A binder for this site on endonuclease PI-MtuI from Mycobacterium tuberculosis must satisfy two kinds of chemistry. The target's helices present hydrophobic side chains that favor burial, while arginines and lysine around the site need water or polar partners. All structures and binding effects described for this 74-residue minibinder are computed, not measured in a laboratory.

Target sequence: CLAEGTRIFDPVTGTTHRIEDVVDGRKPIHVVAAAKDGTLHARPVVSWFDQGTRDVIGLRIAGGAILWATPDHKVLTEYGWRAAGELRKGDRVAQPRRFDGFGDSAPIPARVQALADALDDKFLHDMLAEELRYSVIREVLPTRRARTFDLEVEELHTLVAEGVVVHN

Starting binder sequence: GKKELAQQIIALLRKMAKIEPRMKKLLDLIIEELEKDDPDVVEVENSLSAGQFSPANAPIEDEAYNLIEEMKKA

The two are predicted to dock like this:
């Protein structure tokens, strides 16, 4: 389950939503979903669940995003799917490498993008062209109580929440 | 202060570039920002996180993030 306040980008409309608004309104939004091969796709939300108030932990990611999730919620890591409660500072979680959904907190700064575009260095070009990157957890924040929600995503059963690839 | 933290981070990034020469161009770009009179610490952090460094660099990269966090507080 994901906490109230969790931001979800709709790649079809370019709108960022809060998860409580999506669930409360049963909004038929699209989300960014990851396929098994690491590519990103737009997929519709097909179910909406208010899961009540639960304990959530916070994962603060390099770049500033904080994912608040129940300890059992699966998060994609460099070693596959792991429960959020298993993760520690230094573990790395999957994020879109090129993502413009949260205003001025872009995951790739313009100067890095210009470097990628200008390089005749095949290794750096290929690395920066990957759709996913694995970003370090900077801090595990202590549990708090929050309203929690789930979404069901068609076909791929994943979504990007707070810029982090999560299951469901 | 901030200048001292920036120099410590630069030293770590230079070590990372020696370990992983294929990442040098990216690391040099980050060093350029850190050498400014008033570096944009958020841009430094975002630029570092754009790289996918080898495991040999993991301890150094983690220390660089610790110093970036201190720089945000200063």
């Amino acid at each position: 389950c994901l906490a109230e306040g969790t931001r979800i980008f709709d790649p079809v409309t370019g709108t960022t939503h809060r998860i409580e608004d999506v669930v409360d309104g049963r909004k038929p939004i699209h989300v960014v979903a990851a396929a098994k091969d690491g590519t990103l796709h737009a997929r519709p939300v097909v179910s909406w669940f208010d899961q009540g108030t639960r304990d959530v932990i916070g994962l603060r990611i390099a770049g500033g995003a904080i994912l608040w999730a129940t300890p059992d919620h699966k998060v994609l890591t460099e070693y596959g799917w792991r429960a959020a409660g298993e993760l520690r500072k230094g573990d790395r979680v999957a994020q879109p490498r090129r993502f413009d959904g949260f205003g001025d907190s872009a995951p790739i700064p313009a100067r890095v993008q210009a470097l990628a575009d200008a390089l005749d260095d095949k290794f750096l070009h290929d690395m920066l062209a990957e759709e996913l990157r694995y970003s370090v957890i900077r801090e595990v924040l202590p549990t708090r109580r929050a309203r929690t929600f789930d979404l069901e995503v068609e076909e791929l059963h994943t979504l990007v929440a707070e810029g982090v690839v999560v299951h469901n | 202060g901030k200048k001292e933290l920036a120099q410590q981070i630069i030293a770590l990034l230079r070590k990372m570039a020696k370990i992983e020469p294929r990442m040098k161009k990216l690391l040099d770009l980050i060093i350029e920002e850190l050498e400014k009179d008033d570096p944009d610490v958020v841009e430094v952090e975002n630029s570092l996180s754009a790289g996918q460094f080898s495991p040999a660099n993991a301890p150094i990269e983690d220390e660089a993030y610790n110093l970036i966090e201190e720089m945000k507080k200063a």

Each design is compared with its parent sequence, the best design up to that point.

## Design 1

Should the binder carry E43->L/E61->Q/N66->I/E69->Y, its affinity is predicted to fall. In the parent sequence, helix 4 faces basic target residues: E61 pairs with R92, E69 pairs with R60, and N66 hydrogen-bonds to K89 and R138. E43, in helix 3, rests on target P109. The variant cannot be placed reliably, so the loss of polar partners is only a plausible cause.

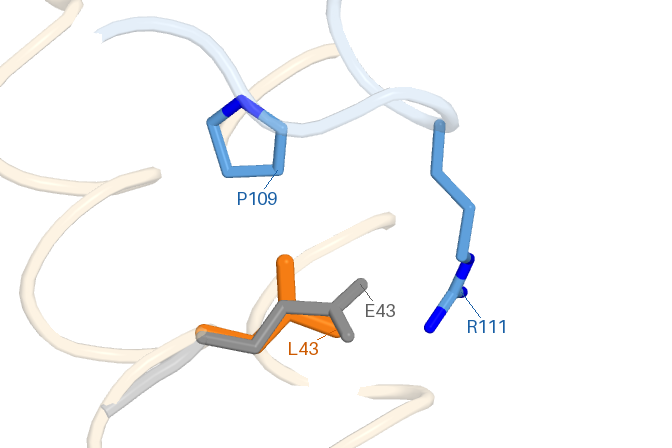
E43->L, overlaid on the parent's pose near P109 and R111, with the old side chain gray, the new one orange and target residues blue. Each close-up shows one of several predicted models, with close polar atoms joined by dashes; only those that persist from model to model count as bonds in the text.

## Design 2

The model says E61->K weakens the interface. The mutation replaces an acid paired with target R92 by a positive charge. No dependable bound structure emerges, but a broken salt bridge and added repulsion would account for the result.

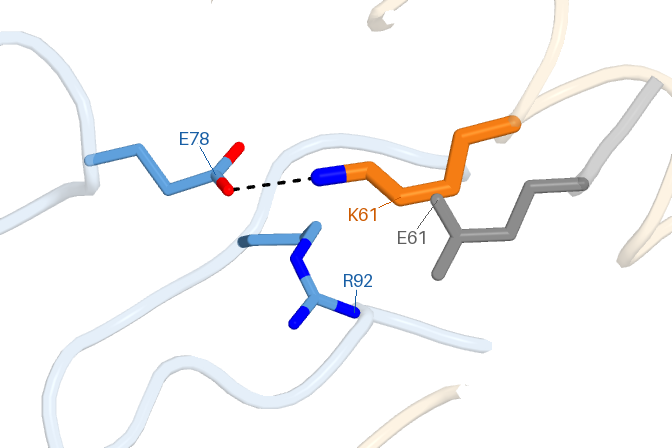
E61->K with target E78 and R92.

## Design 3

Against the target, Q52->I makes for a far worse predicted binder. Q52, in the loop after helix 3, lies against target M127 and Y134 and hydrogen-bonds to the Y134 backbone. The variant's placement is uncertain, but isoleucine's side chain cannot make that bond, which suggests that the amide anchors the loop.

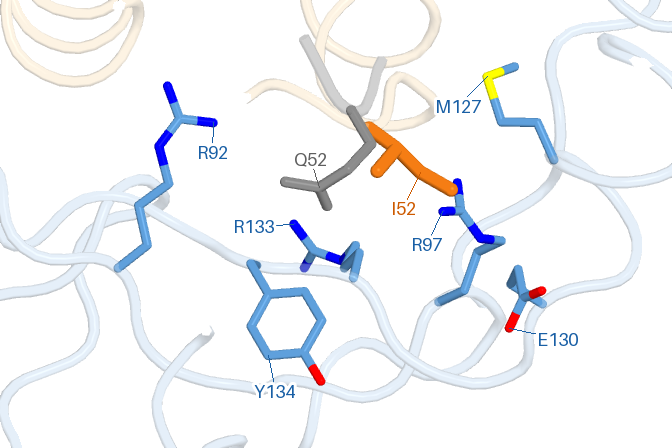
Q52->I with target M127, R133 and Y134.

## Design 4

For the modelled complex, R22->P/M23->F/L29->Y/E70->K is an affinity-reducing change. In the parent's helix 2, R22 and M23 cover target F123, M23 also meets M127, and L29 touches R111, V112 and L115. Binder E70 has no stable contact. Proline may distort the helix, or the aromatic rings may crowd it, but the binding geometry is unresolved and no mutation can be singled out.

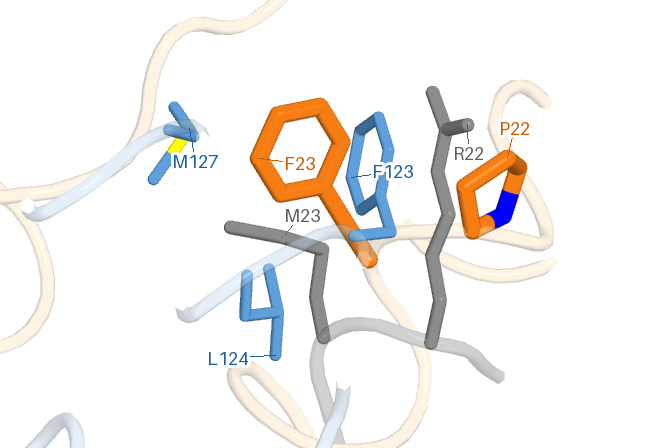
R22->P/M23->F with target F123, L124 and M127.

## Design 5

If S49->L/Y65->H is applied, predicted binding goes up sharply. Binder position 49, in helix 3, trades a backbone hydrogen bond with target R133 for packing against A62. In helix 4, H65 keeps tyrosine's contact with target R138 but leaves A62 and V136. Binder L26 also gains target L115. Leucine may cover A62 better beside a smaller ring, although the two effects are not separated. Both mutations carry forward.

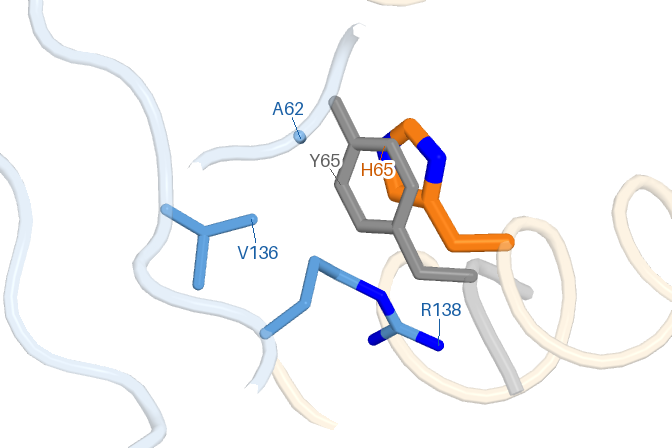
Y65->H with target A62, V136 and R138.

## Design 6

Should the binder carry K25->P, its affinity is expected to rise. In helix 2, lysine touches target L119 and L124, whereas proline keeps only L119. Binder D62 gains a backbone hydrogen bond to target R138, and binder L26 loses L115. A compact, uncharged residue may suit this leucine patch, though the contacts do not clearly explain the gain. P25 joins the parent sequence.

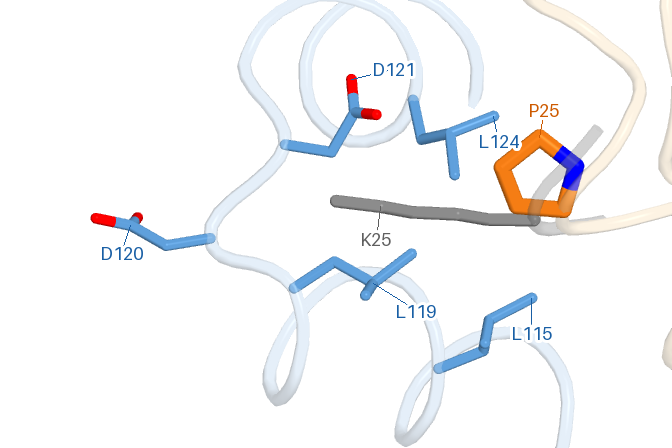
K25->P with target L115, L119 and L124.

## Design 7

The model says R22->K/H65->F leaves the interface about as strong as before. Lysine covers target F123 as arginine does. H65 now reaches target A62 and R138, and phenylalanine adds V136 without evident benefit. Keeping a long basic chain and a ring appears tolerated, and the parent sequence stays.

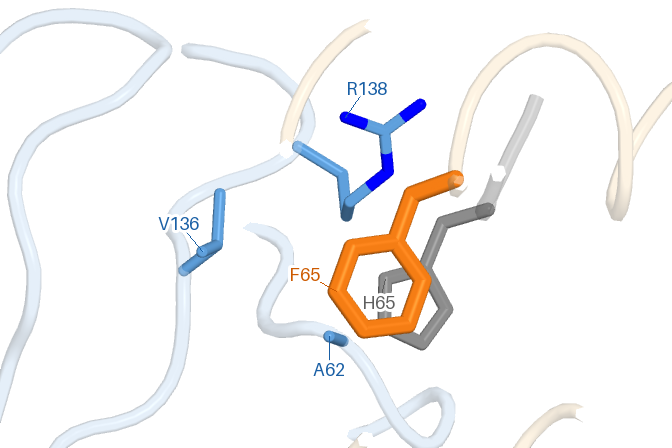
H65->F with target A62, V136 and R138.

## Design 8

Against the target, R22->Y/A50->I is predicted to make a far worse binder. Y22 still meets target F123. I50, in helix 3, keeps the backbone hydrogen bond to target R97 and adds I108 and P109, while binder S54 gains a backbone bond to R92. These added contacts do not explain the loss. Isoleucine may strain a close fit, but tyrosine could also be responsible.

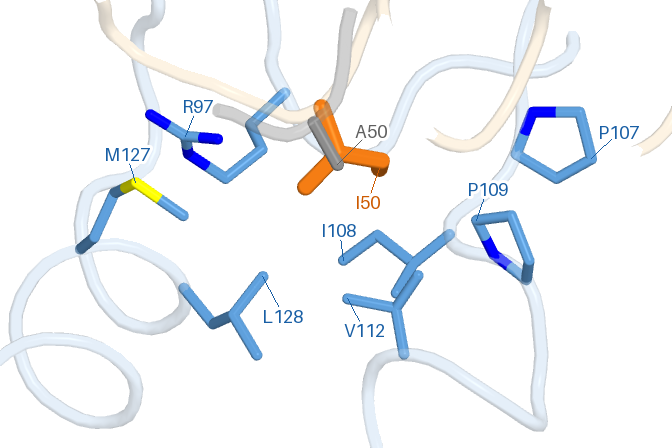
A50->I with target R97, I108 and P109.

## Design 9

In the computed complex, S47->L/E61->L/D62->V/H65->Y is an affinity-enhancing change. S47, in helix 3, only grazes the target, whereas leucine lies against P109 and R111. E61, by now only marginally in contact with target R92, gives way to a leucine on V136. V62 exchanges aspartate's salt bridges to target K89 and R138, and its backbone bond to R138, for packing on K89 and V136. Y65 also reaches V136.

Elsewhere, binder E43 gains a salt bridge to target R111, and E69 loses its own to R60. Broader nonpolar coverage plausibly outweighs the lost charge pairs. All four mutations carry forward.

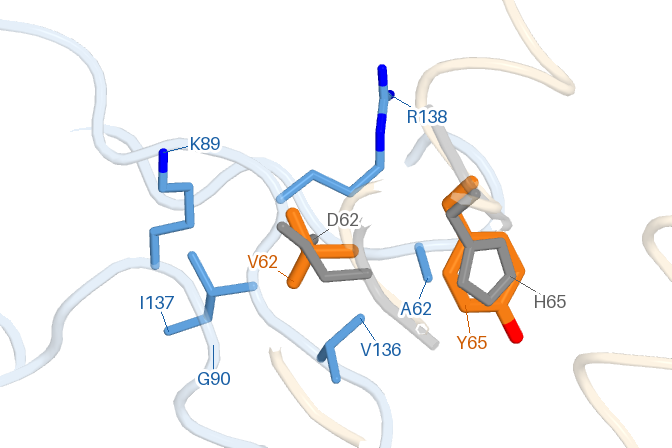
D62->V/H65->Y with target A62, K89, V136 and R138.

## Design 10

If G51->F is applied, binding is expected to go down. This loop glycine scarcely reaches target M127, whereas phenylalanine contacts V112, L124, M127 and L128. However, binder L26 loses target V112 and binder L49 loses G63. The ring may displace neighboring packing, or the loop may need glycine's flexibility.

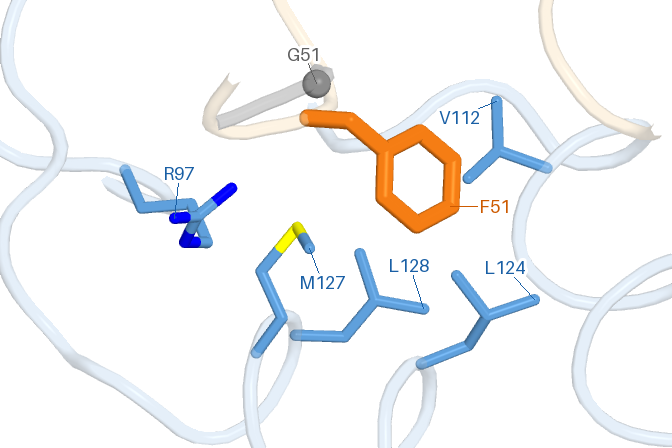
G51->F with target V112, L124, M127 and L128.

## Design 11

Should the binder carry L61->E/Y65->H, its predicted affinity rises. E61 forms a salt bridge with target R92 while retaining V136. H65 gives up target V136 but holds A62 and R138, and binder P55 loses contact with R92. The restored charge pair is a likely contributor, though it is not isolated. Both reversions are kept, which suggests that the gain in design 9 comes from L47, V62 or both.

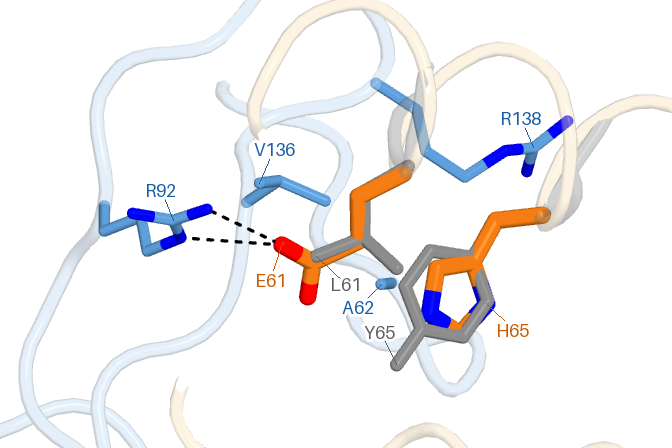
L61->E/Y65->H with target A62, R92, V136 and R138.

## Design 12

The model says Q52->N/E61->L weakens the interface. The shorter N52 keeps target M127 and the hydrogen bond to the Y134 backbone, but no longer packs against Y134. L61 retains target V136 without the R92 salt bridge, and binder S54 loses its backbone bond to R92. Either mutation could be costly, in line with designs 2 and 3.

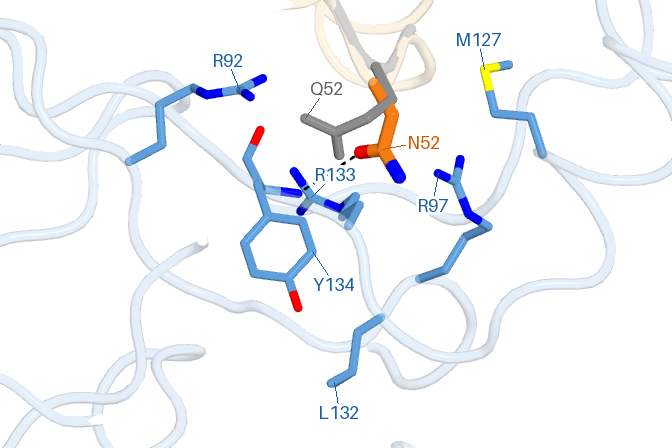
Q52->N with target R92, M127 and Y134.

## Design 13

Against the target, E33->V/A58->G makes for a much worse binder in the prediction. In the parent sequence, E33 in helix 2 pairs with target R111, and A58 in helix 4 sits against G90. The variant has no trustworthy bound arrangement. Removing a charge and a methyl group could cost both contacts, and both replacements are poorer helix formers.

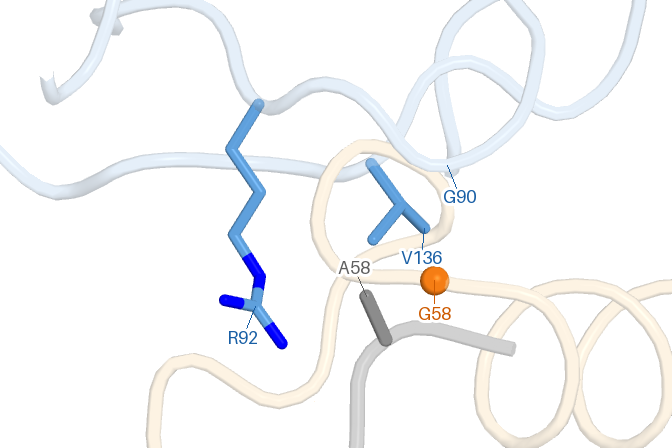
A58->G, overlaid on the parent's pose, with target G90, R92 and V136.

## Design 14

For the modelled complex, P25->W is an affinity-reducing change. Proline here touches target L115 and L119, while tryptophan keeps L115, leaves L119 and reaches V112 and L124. Binder L29 gains L115, but L26 loses target V112 and L47 loses R111. As in design 10, a large ring appears to compete with existing packing.

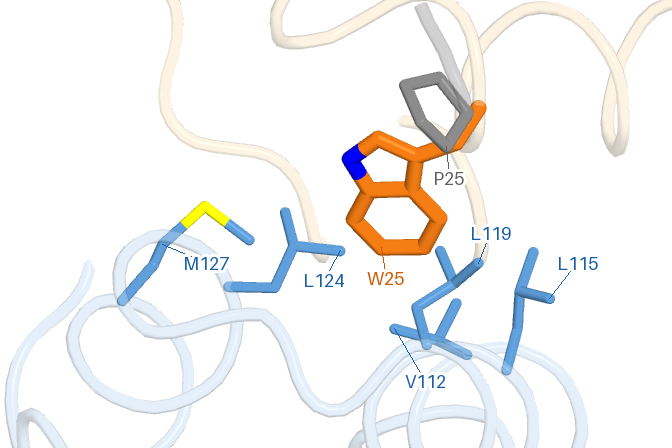
P25->W with target V112, L115, L119 and L124.

## Design 15

If E43->D is applied, predicted binding stays roughly flat. The shorter acid in helix 3 loses the salt bridge and hardly reaches target R111, and binder P25 loses L115. This bridge may be dispensable because binder E32 and E33 also pair with R111. The mutation is not kept.

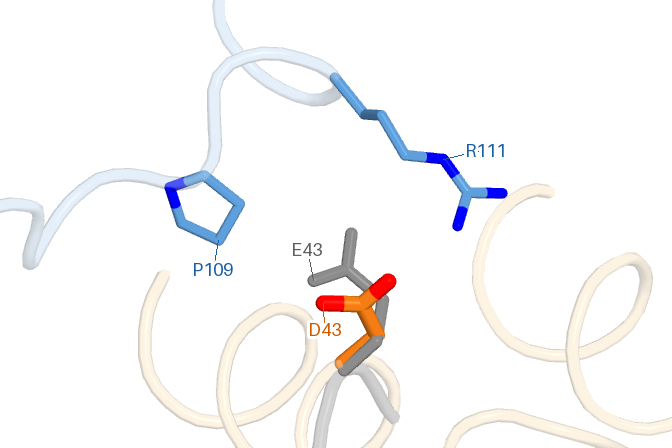
E43->D with target P109 and R111.

## Final design and target preferences

Design 11 is the best overall and is predicted to bind far better than the start, from which it differs by K25->P/S47->L/S49->L/D62->V/Y65->H.

Final sequence: GKKELAQQIIALLRKMAKIEPRMKPLLDLIIEELEKDDPDVVEVENLLLAGQFSPANAPIEVEAHNLIEEMKKA

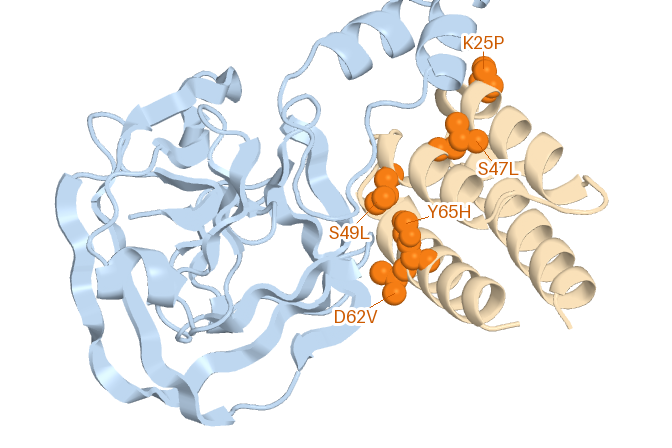
The final complex, with the target pale blue, the binder pale orange and side chains that differ from the start as orange spheres.

The predictions favor modestly sized nonpolar side chains on the binder: P25 on target L115 and L119, L47 on P109 and R111, L49 on A62 and G63, and V62 on K89 and V136. They also favor well-placed polar partners, with binder Q52 at target Y134, E61 at R92, H65 beside R138 and helix 2 acids around R111. Single mutations support the choices at positions 25, 52 and 61, while the rest rely on combined changes or modelled contacts.

The predictions disfavor a positive charge at binder position 61, isoleucine at 52 and large rings at 25 or 51. Paired mutations also caution against enlarging A50 or replacing E33 and A58. At this site, extra contacts do not reliably improve predicted binding, particularly when they displace existing ones.